User: The target is an ABM domain-containing protein from Alphaproteobacteria: MYFCLSKVEFESKKSMEVLSSYSDTLAKEKGDELGILMRYRVDISENTGIVVFIYENKKDFEKHYNESIKESIDMLKTQGHWIQLNHGDIKSFTVNNNKIKLDFIDQ

The starting antibody Fv, numbered sequentially along each chain, is: VH: EVQLQQSGPELVKPGASVKVSCKASGYTLTFFPMYWVKQSHGKSLEWIGYIFPYFFFDSYNQKFKGKATLTVDKSSSTAFMHLNSLTSEDSAVYYCARGDPPDALGMVYWGQGTSVTVSS VL: DIVLTQSPASLAVSLGQRATISCKASQSSSDGAVMYMNWYQQKPGQPPKLLIYADDDRASAIPARFSGSGSGTDFTLNIHPVQEEDAATYYCQQIGVFSMTFGGGTKLEIK

Folding the sequences together gives this model.
């Protein structure tokens, strides 16, 4: 599995609210087409958010990057936002089972 | 400087179609939502729909579904609104306007308007 | 869909007095989506001009005599002191990521 983290400092709280709403909807409606297995978003301050993406493999990340993320970086910078992208192979994955159950699909 | 330049006035017959253009300059058209607004003579503003090319979104006012079709040509930096099956109720001024996320999608930049007159 | 009701439909105000324009939404957002109230001024033969965005923030270069207030379903545009150039039609707009609506407009005349 492959991991990508996008951290964005928005120029304003309103920009964060608007653009995050579009981004959440894009992921819901086209996330599978873009090769995204899992996504979640965290608001770490009133103007800073983090989005995490999980992919089956690096090739799916590269597809998502080339078709969407690369242009979003340009869009965000053009509007005066700051963005940092970090990505890599997932080498370890642990679930502590007291509160969470994972159901694996055998196919 | 940001500018939205719309196509000129249209005088058309009932049942015809019209395509209104909105050429954007001074910014990257695909990075902002483009709205289309109708204003009939002496009446209020009505939202028609919008297209936000980067996010692959479009949305229409239910009243205009089937009447209006919004498209964008990235290479010419031009947004288009196609109106079909025109009737006298479609006679209006039509505006394009850019929504700005920093201004709560407030529309600072408007086209000059395109008058469409449907007469027999 | 949200319906915006502006009142009054027309208003005549003397120079230097206060003009108060009301905009009432039929409902507040019920799905947790962020919605904003914006205000526009429109003069004959011109496109609308943004005055107020996000309920109470003035757009660039808009004089302080224009102010917005309100929350939930009830919003107000105030113009004080009214000047001759303020003769226009004023529209409220509620807007979110997926949709918007305009109020019916309020025509302001100067006595």
């Amino acid at each position: 599995m492959y991991f990508c983290l996008s951290k964005v400092e928005f120029e304003s709280k309103k920009s964060m609210e608007v653009l995050s709403s579009y981004s959440d909807t894009l992921a819901k409606e086209k996330g599978d087409e873009l090769g995204i297995l899992m996504r979640y978003r965290v608001d770490i301050s009133e103007n800073t958010g983090i989005v995490v993406f999980i992919y089956e493999n690096k090739k799916d990340f590269e597809k998502h990057y080339n078709e969407s993320i690369k242009e979003s970086i340009d869009m965000l910078k053009t509007q005066g936002h700051w963005i940092q992208l970090n990505h890599g192979d997932i080498k370890s994955f642990t679930v502590n089972n007291n509160k969470i159950k994972l159901d694996f699909i055998d196919q | 400087e940001v500018q939205l330049q719309q196509s000129g006035p249209e005088l058309v017959k009932p049942g015809a179609s019209v395509k209104v253009s909105c050429k954007a300059s001074g910014y990257t058209l695909t990075f902002f939502p483009m709205y289309w607004v109708k204003q009939s003579h002496g009446k209020s503003l009505e939202w028609i729909g919008y297209i936000f090319p980067y996010f692959f979104f479009d949305s229409y006012n239910q009243k205009f579904k089937g009447k209006a079709t919004l498209t964008v040509d990235k290479s010419s930096s031009t947004a288009f609104m196609h109106l079909n099956s025109l009737t006298s109720e479609d006679s209006a001024v039509y505006y394009c306007a850019r929504g700005d996320p920093p201004d709560a999608l407030g529309m600072v930049y408007w086209g000059q308007g395109t008058s469409v007159t449907v007469s027999s | 869909d949200i319906v915006l009701t502006q009142s009054p439909a027309s208003l005549a105000v003397s120079l230097g007095q206060r003009a108060t324009i009301s905009c009432k939404a039929s409902q507040s957002s019920s799905d947790g989506a962020v919605m904003y109230m914006n205000w526009y001024q429109q003069k004959p033969g011109q496109p609308p001009k943004l005055l107020i965005y996000a309920d109470d923030d003035r757009a660039s270069a808009i004089p302080a005599r224009f102010s917005g207030s309100g929350s939930g379903t009830d919003f107000t545009l105030n113009i004080h002191p009214v000047q001759e150039e303020d003769a226009a039609t004023y529209y409220c707009q509620q807007i979110g990521v997926f949709s918007m609506t305009f109020g019916g407009g309020t025509k302001l005349e100067i006595k």

Advisor: All structures and binding changes here are computed predictions, not observations.

User: Is heavy-chain p.Phe32Met + p.Tyr54Trp with light-chain p.Val34Asp predicted to bind better?

Advisor: No, worse, with no reliable pose. In the template, Tyr54 hydrogen-bonds to target Ser68 and Ser72, Phe32 meets target Gln79, and Val34 grazes target Glu17. Aspartate might repel that glutamate, but the cause is unresolved.

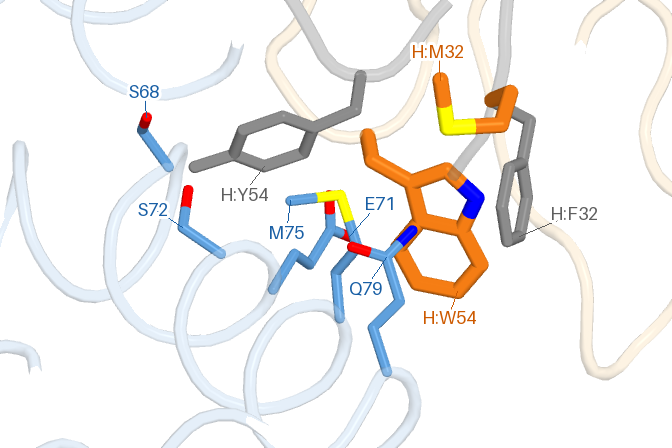
Heavy-chain p.Tyr54Trp + p.Phe32Met near target Ser68, Ser72 and Gln79, with old side chains gray, new ones orange and target residues blue. These views use one predicted model apiece and draw its polar contacts as dashes; the discussion ignores those that don't recur across predictions.

User: Is heavy-chain p.Phe52Val + p.Pro101Phe with light-chain p.Asp57Glu favourable?

Advisor: Unfavourable, the prediction says, and the pose is again uncertain. Originally Phe52 contacts target Tyr22 and Met75, Pro101 contacts target Val18 and Leu19, and Asp57 forms a salt bridge with target Lys14. Replacing proline may reshape CDR-H3.

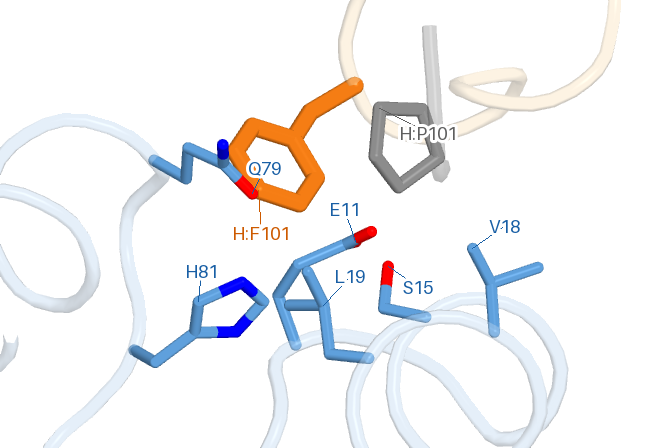
Heavy-chain p.Pro101Phe, overlaid on the earlier pose, near target Val18 and Leu19.

User: Does heavy-chain p.Phe31Ser + p.Pro102Leu push affinity up or down?

Advisor: Neither, as modelled, so the template stays. Ser31 loses target Glu71, Asp74 and Thr78 but keeps Met75 and the backbone hydrogen bond to Gln79. Leu102 still meets target Glu11. A new contact between heavy-chain Tyr50 and target Tyr22 may compensate.

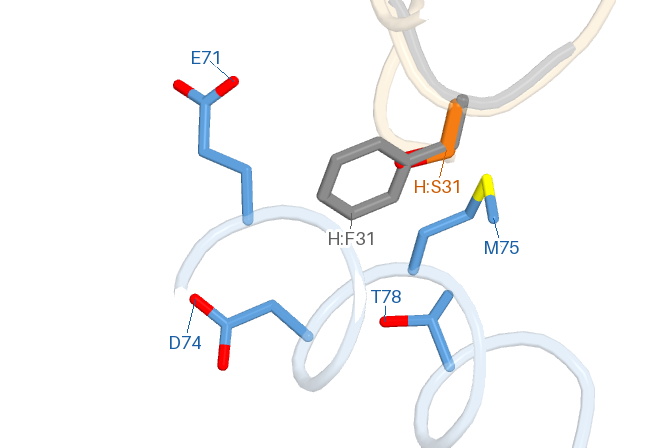
Heavy-chain p.Phe31Ser beside target Glu71, Asp74, Met75 and Thr78.

User: Is binding lower or higher after heavy-chain p.Tyr54Phe + p.Phe55Tyr with light-chain p.Val97Pro?

Advisor: Predicted higher, making this candidate the template. In CDR-H2, Phe54 gives up its hydrogen bonds yet still lies against target Glu71, Ser72 and Met75, suggesting the ring matters more than the hydroxyl. Tyr55 keeps its packing except for target Leu19. Pro97 retains the backbone hydrogen bond to target Tyr22 and may stiffen CDR-L3.

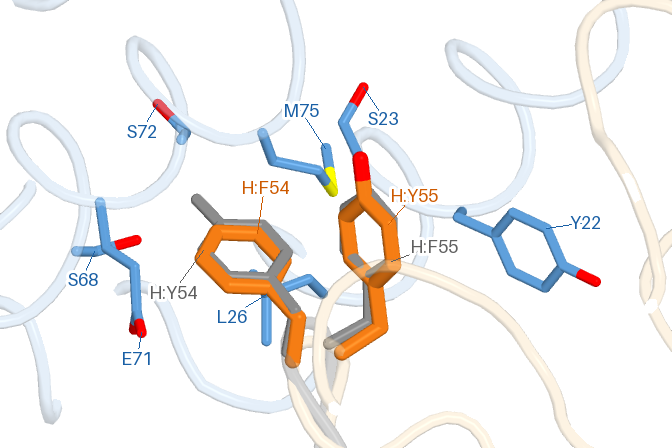
Heavy-chain p.Phe55Tyr + p.Tyr54Phe among target Tyr22, Leu26, Ser72 and Met75.

User: Does heavy-chain p.Phe31Trp + p.Asp103Gly leave binding unchanged?

Advisor: No, computed binding goes up despite some contacts lost elsewhere, and both substitutions carry forward. In CDR-H1, Trp31 adds packing on target Thr78 and a hydrogen bond to Glu71, which phenylalanine's ring cannot donate. Gly103 brushes target Val18, where aspartate had no lasting contact. Either could contribute.

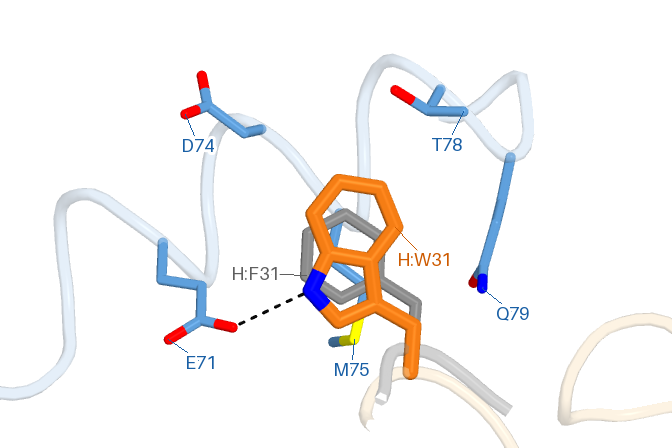
Heavy-chain p.Phe31Trp against target Glu71, Met75 and Thr78.

User: Can heavy-chain p.Phe32Tyr + p.Val108Ala be regarded as beneficial?

Advisor: Yes, it is predicted beneficial and becomes the template. Tyr32 rests against target Gln79, which phenylalanine only skims, and a more polar ring plausibly suits that amide. Position 108 has no persistent target contact either way, though it could act indirectly.

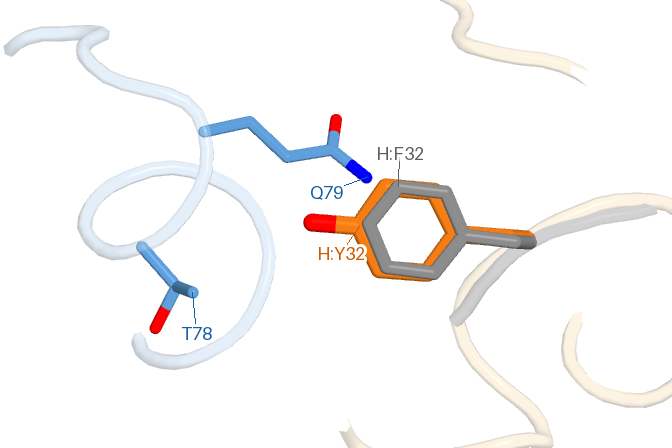
Heavy-chain p.Phe32Tyr near target Thr78 and Gln79.

User: Is heavy-chain p.Trp31Glu with light-chain p.Phe98Tyr the better binder?

Advisor: No, predicted far worse, with no dependable pose. Glutamate replaces a ring lying against target Glu71 and Asp74, so charge repulsion is plausible. The change at Phe98, which contacts target Ser21 and Thr25, cannot be judged separately.

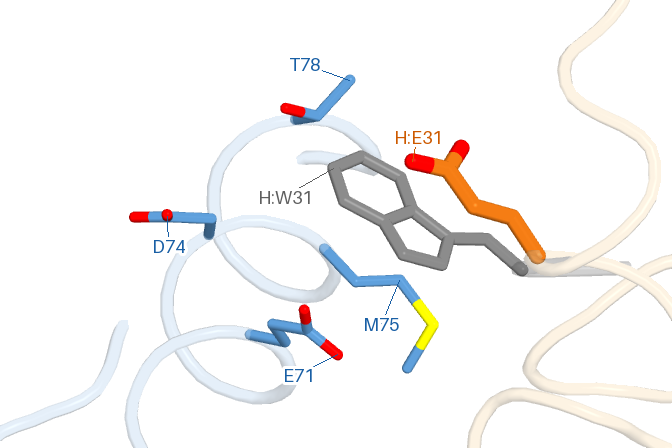
Heavy-chain p.Trp31Glu beside target Glu71 and Asp74.

User: Is heavy-chain p.Trp31Asn with light-chain p.Tyr36Glu + p.Pro97Val a favourable change?

Advisor: No, strongly unfavourable in the model, which cannot place it confidently. Asparagine lacks tryptophan's broad surface, and Glu36 puts an acid where tyrosine hydrogen-bonds to target Glu17. Val97 restores the starting residue, which makes the same contacts as proline.

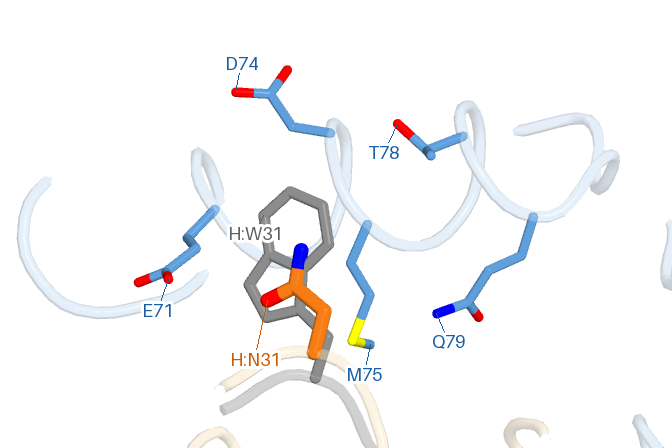
Heavy-chain p.Trp31Asn near target Glu71, Met75 and Gln79.

User: Which way does heavy-chain p.Thr30Ser + p.Phe57Leu with light-chain p.Phe98Trp move affinity?

Advisor: Up, by prediction, giving a new template. The larger Trp98 adds target Tyr22 to its Ser21 and Thr25 contacts. Leu57 settles against that same tyrosine, which phenylalanine only grazes, and heavy-chain Phe56 gains target Leu26. Ser30, like threonine, hardly reaches target Glu71. Fuller burial of Tyr22 may explain the gain.

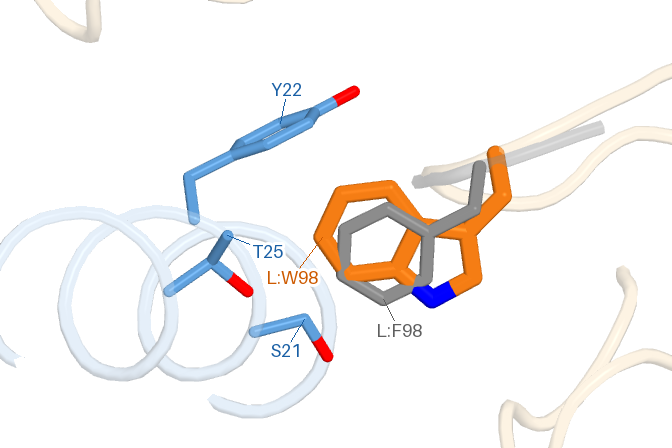
Light-chain p.Phe98Trp against target Ser21, Tyr22 and Thr25.

User: Is binding higher or lower with heavy-chain p.Phe52Trp and light-chain p.Val34His?

Advisor: Much lower, as computed. Trp52 still meets target Tyr22, while His34 loses a faint contact with target Glu17. Heavy-chain Trp31 and Pro102 lose interactions with target Gln79, and Phe56 with target Leu26. The bulkier ring may displace neighbouring loops.

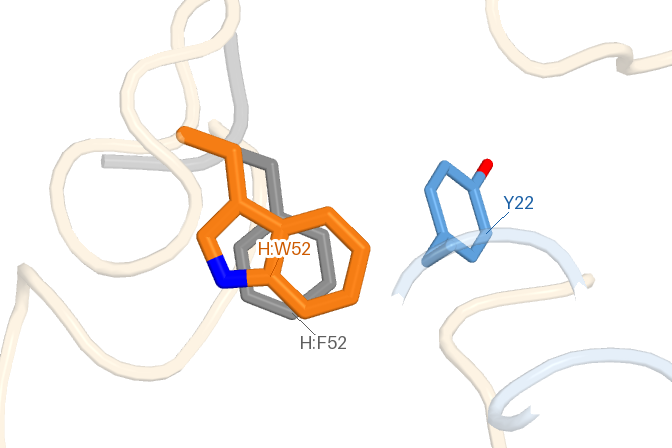
Heavy-chain p.Phe52Trp beside target Tyr22.

User: Does binding stay the same with heavy-chain p.Tyr32Ser and light-chain p.Val34Arg?

Advisor: No, predicted binding drops sharply. Ser32 loses target Gln79, probably being too short, and Arg34 only skims target Glu17, forming no salt bridge. Heavy-chain Phe56 loses target Leu26, although Leu57 gains target Thr25.

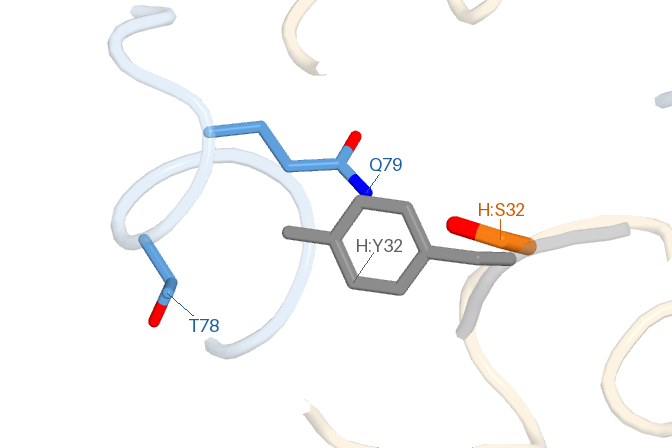
Heavy-chain p.Tyr32Ser near target Thr78 and Gln79.

User: Is light-chain p.Tyr36Gln + p.Trp98Met beneficial for engaging the target?

Advisor: No, it is predicted detrimental. Gln36 loses the hydrogen bond to target Glu17 and scarcely reaches Lys14 and Val18. Met98 keeps target Thr25 but loses Ser21 and Tyr22. Flexible chains seem to cover this helix less well than rings, despite new contacts elsewhere.

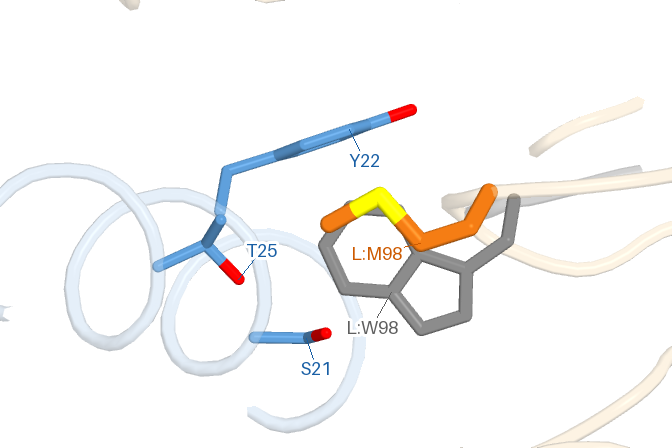
Light-chain p.Trp98Met near target Ser21, Tyr22 and Thr25.

User: Does heavy-chain p.Phe56Gly with light-chain p.Tyr36Phe make a better binder?

Advisor: No, predicted comparable, so the template stands. Gly56 gives up target Leu26 and Lys30. Phe36 loses the hydrogen bond to target Glu17 but stays against Lys14 and Val18, while heavy-chain Ala104 gains target Lys14. The lost contacts appear dispensable or compensated.

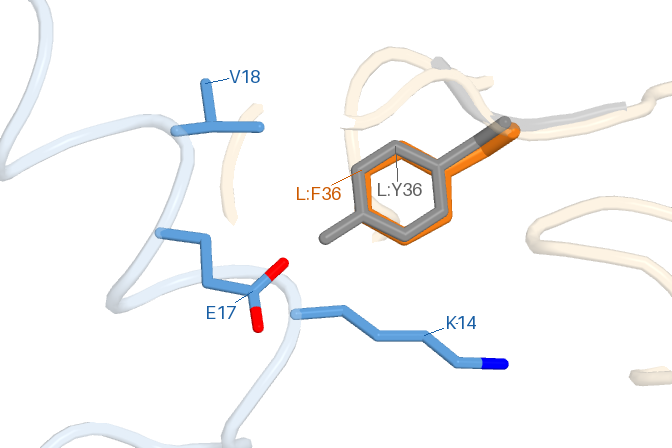
Light-chain p.Tyr36Phe beside target Lys14, Glu17 and Val18.

User: Is heavy-chain p.Ser30Thr with light-chain p.Tyr36Phe + p.Ser99Thr favourable?

Advisor: Neutral in the prediction, and it is not kept. Position 30 still grazes target Glu71, and 99 stays off the target. Phe36 again keeps its packing without the hydrogen bond, suggesting the ring is what counts.

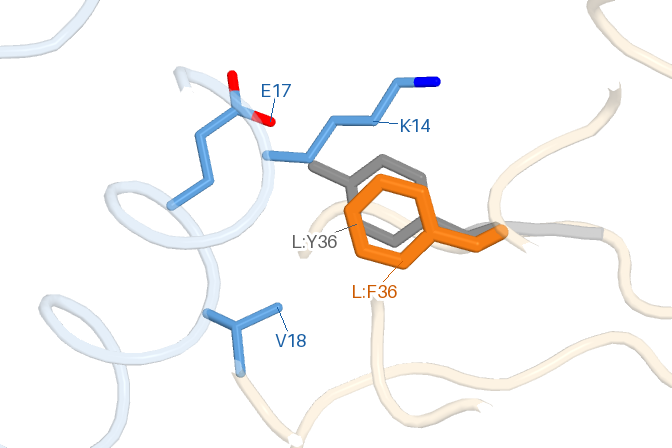
Light-chain p.Tyr36Phe near target Lys14, Glu17 and Val18.

User: Does heavy-chain p.Trp31Leu + p.Tyr32Phe + p.Tyr55Phe raise or lower affinity?

Advisor: It lowers predicted affinity greatly. Leu31 keeps only packing on target Glu71, losing both hydrogen bonds. Phe32 hardly reaches target Gln79, and Phe55 loses target Met75. Together they appear to loosen the hold on this helix.

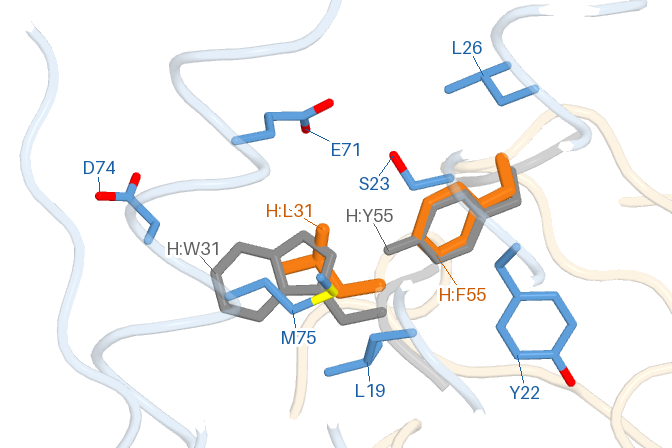
Heavy-chain p.Tyr55Phe + p.Trp31Leu among target Tyr22, Leu26, Glu71 and Met75.

User: Which candidate is best overall?

Advisor: The template completed by heavy-chain p.Thr30Ser + p.Phe57Leu and light-chain p.Phe98Trp. It is predicted to bind far better than the start, with a confidently modelled interface: VH: EVQLQQSGPELVKPGASVKVSCKASGYTLSWYPMYWVKQSHGKSLEWIGYIFPFYFLDSYNQKFKGKATLTVDKSSSTAFMHLNSLTSEDSAVYYCARGDPPGALGMAYWGQGTSVTVSS VL: DIVLTQSPASLAVSLGQRATISCKASQSSSDGAVMYMNWYQQKPGQPPKLLIYADDDRASAIPARFSGSGSGTDFTLNIHPVQEEDAATYYCQQIGPWSMTFGGGTKLEIK

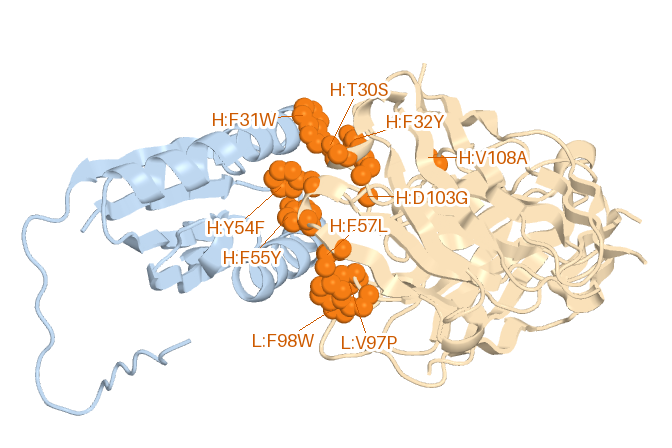
The final complex, target pale blue and binder pale orange, with side chains differing from the start as orange spheres.

User: What does this target want from a binder?

Advisor: The predictions favour aromatic cover over two helical stretches, though no substitution is tested alone. Along target Glu71 to Gln79, they favour heavy-chain Trp31 for breadth and hydrogen bonding, Tyr32 against Gln79, and Phe54. Heavy-chain Tyr55 bridges target Met75 and Tyr22. That tyrosine is also surrounded by heavy-chain Phe52, Leu57 and Leu105 and light-chain Pro97 and Trp98. Light-chain 36 prefers a ring over target Lys14 and Val18, with the hydroxyl optional, while heavy-chain 56 seems tolerant.

The predictions disfavour candidates that place acids near target Glu17, Glu71 or Asp74, resize heavy-chain Phe52, or shrink heavy-chain Trp31 or Tyr32 or light-chain Trp98.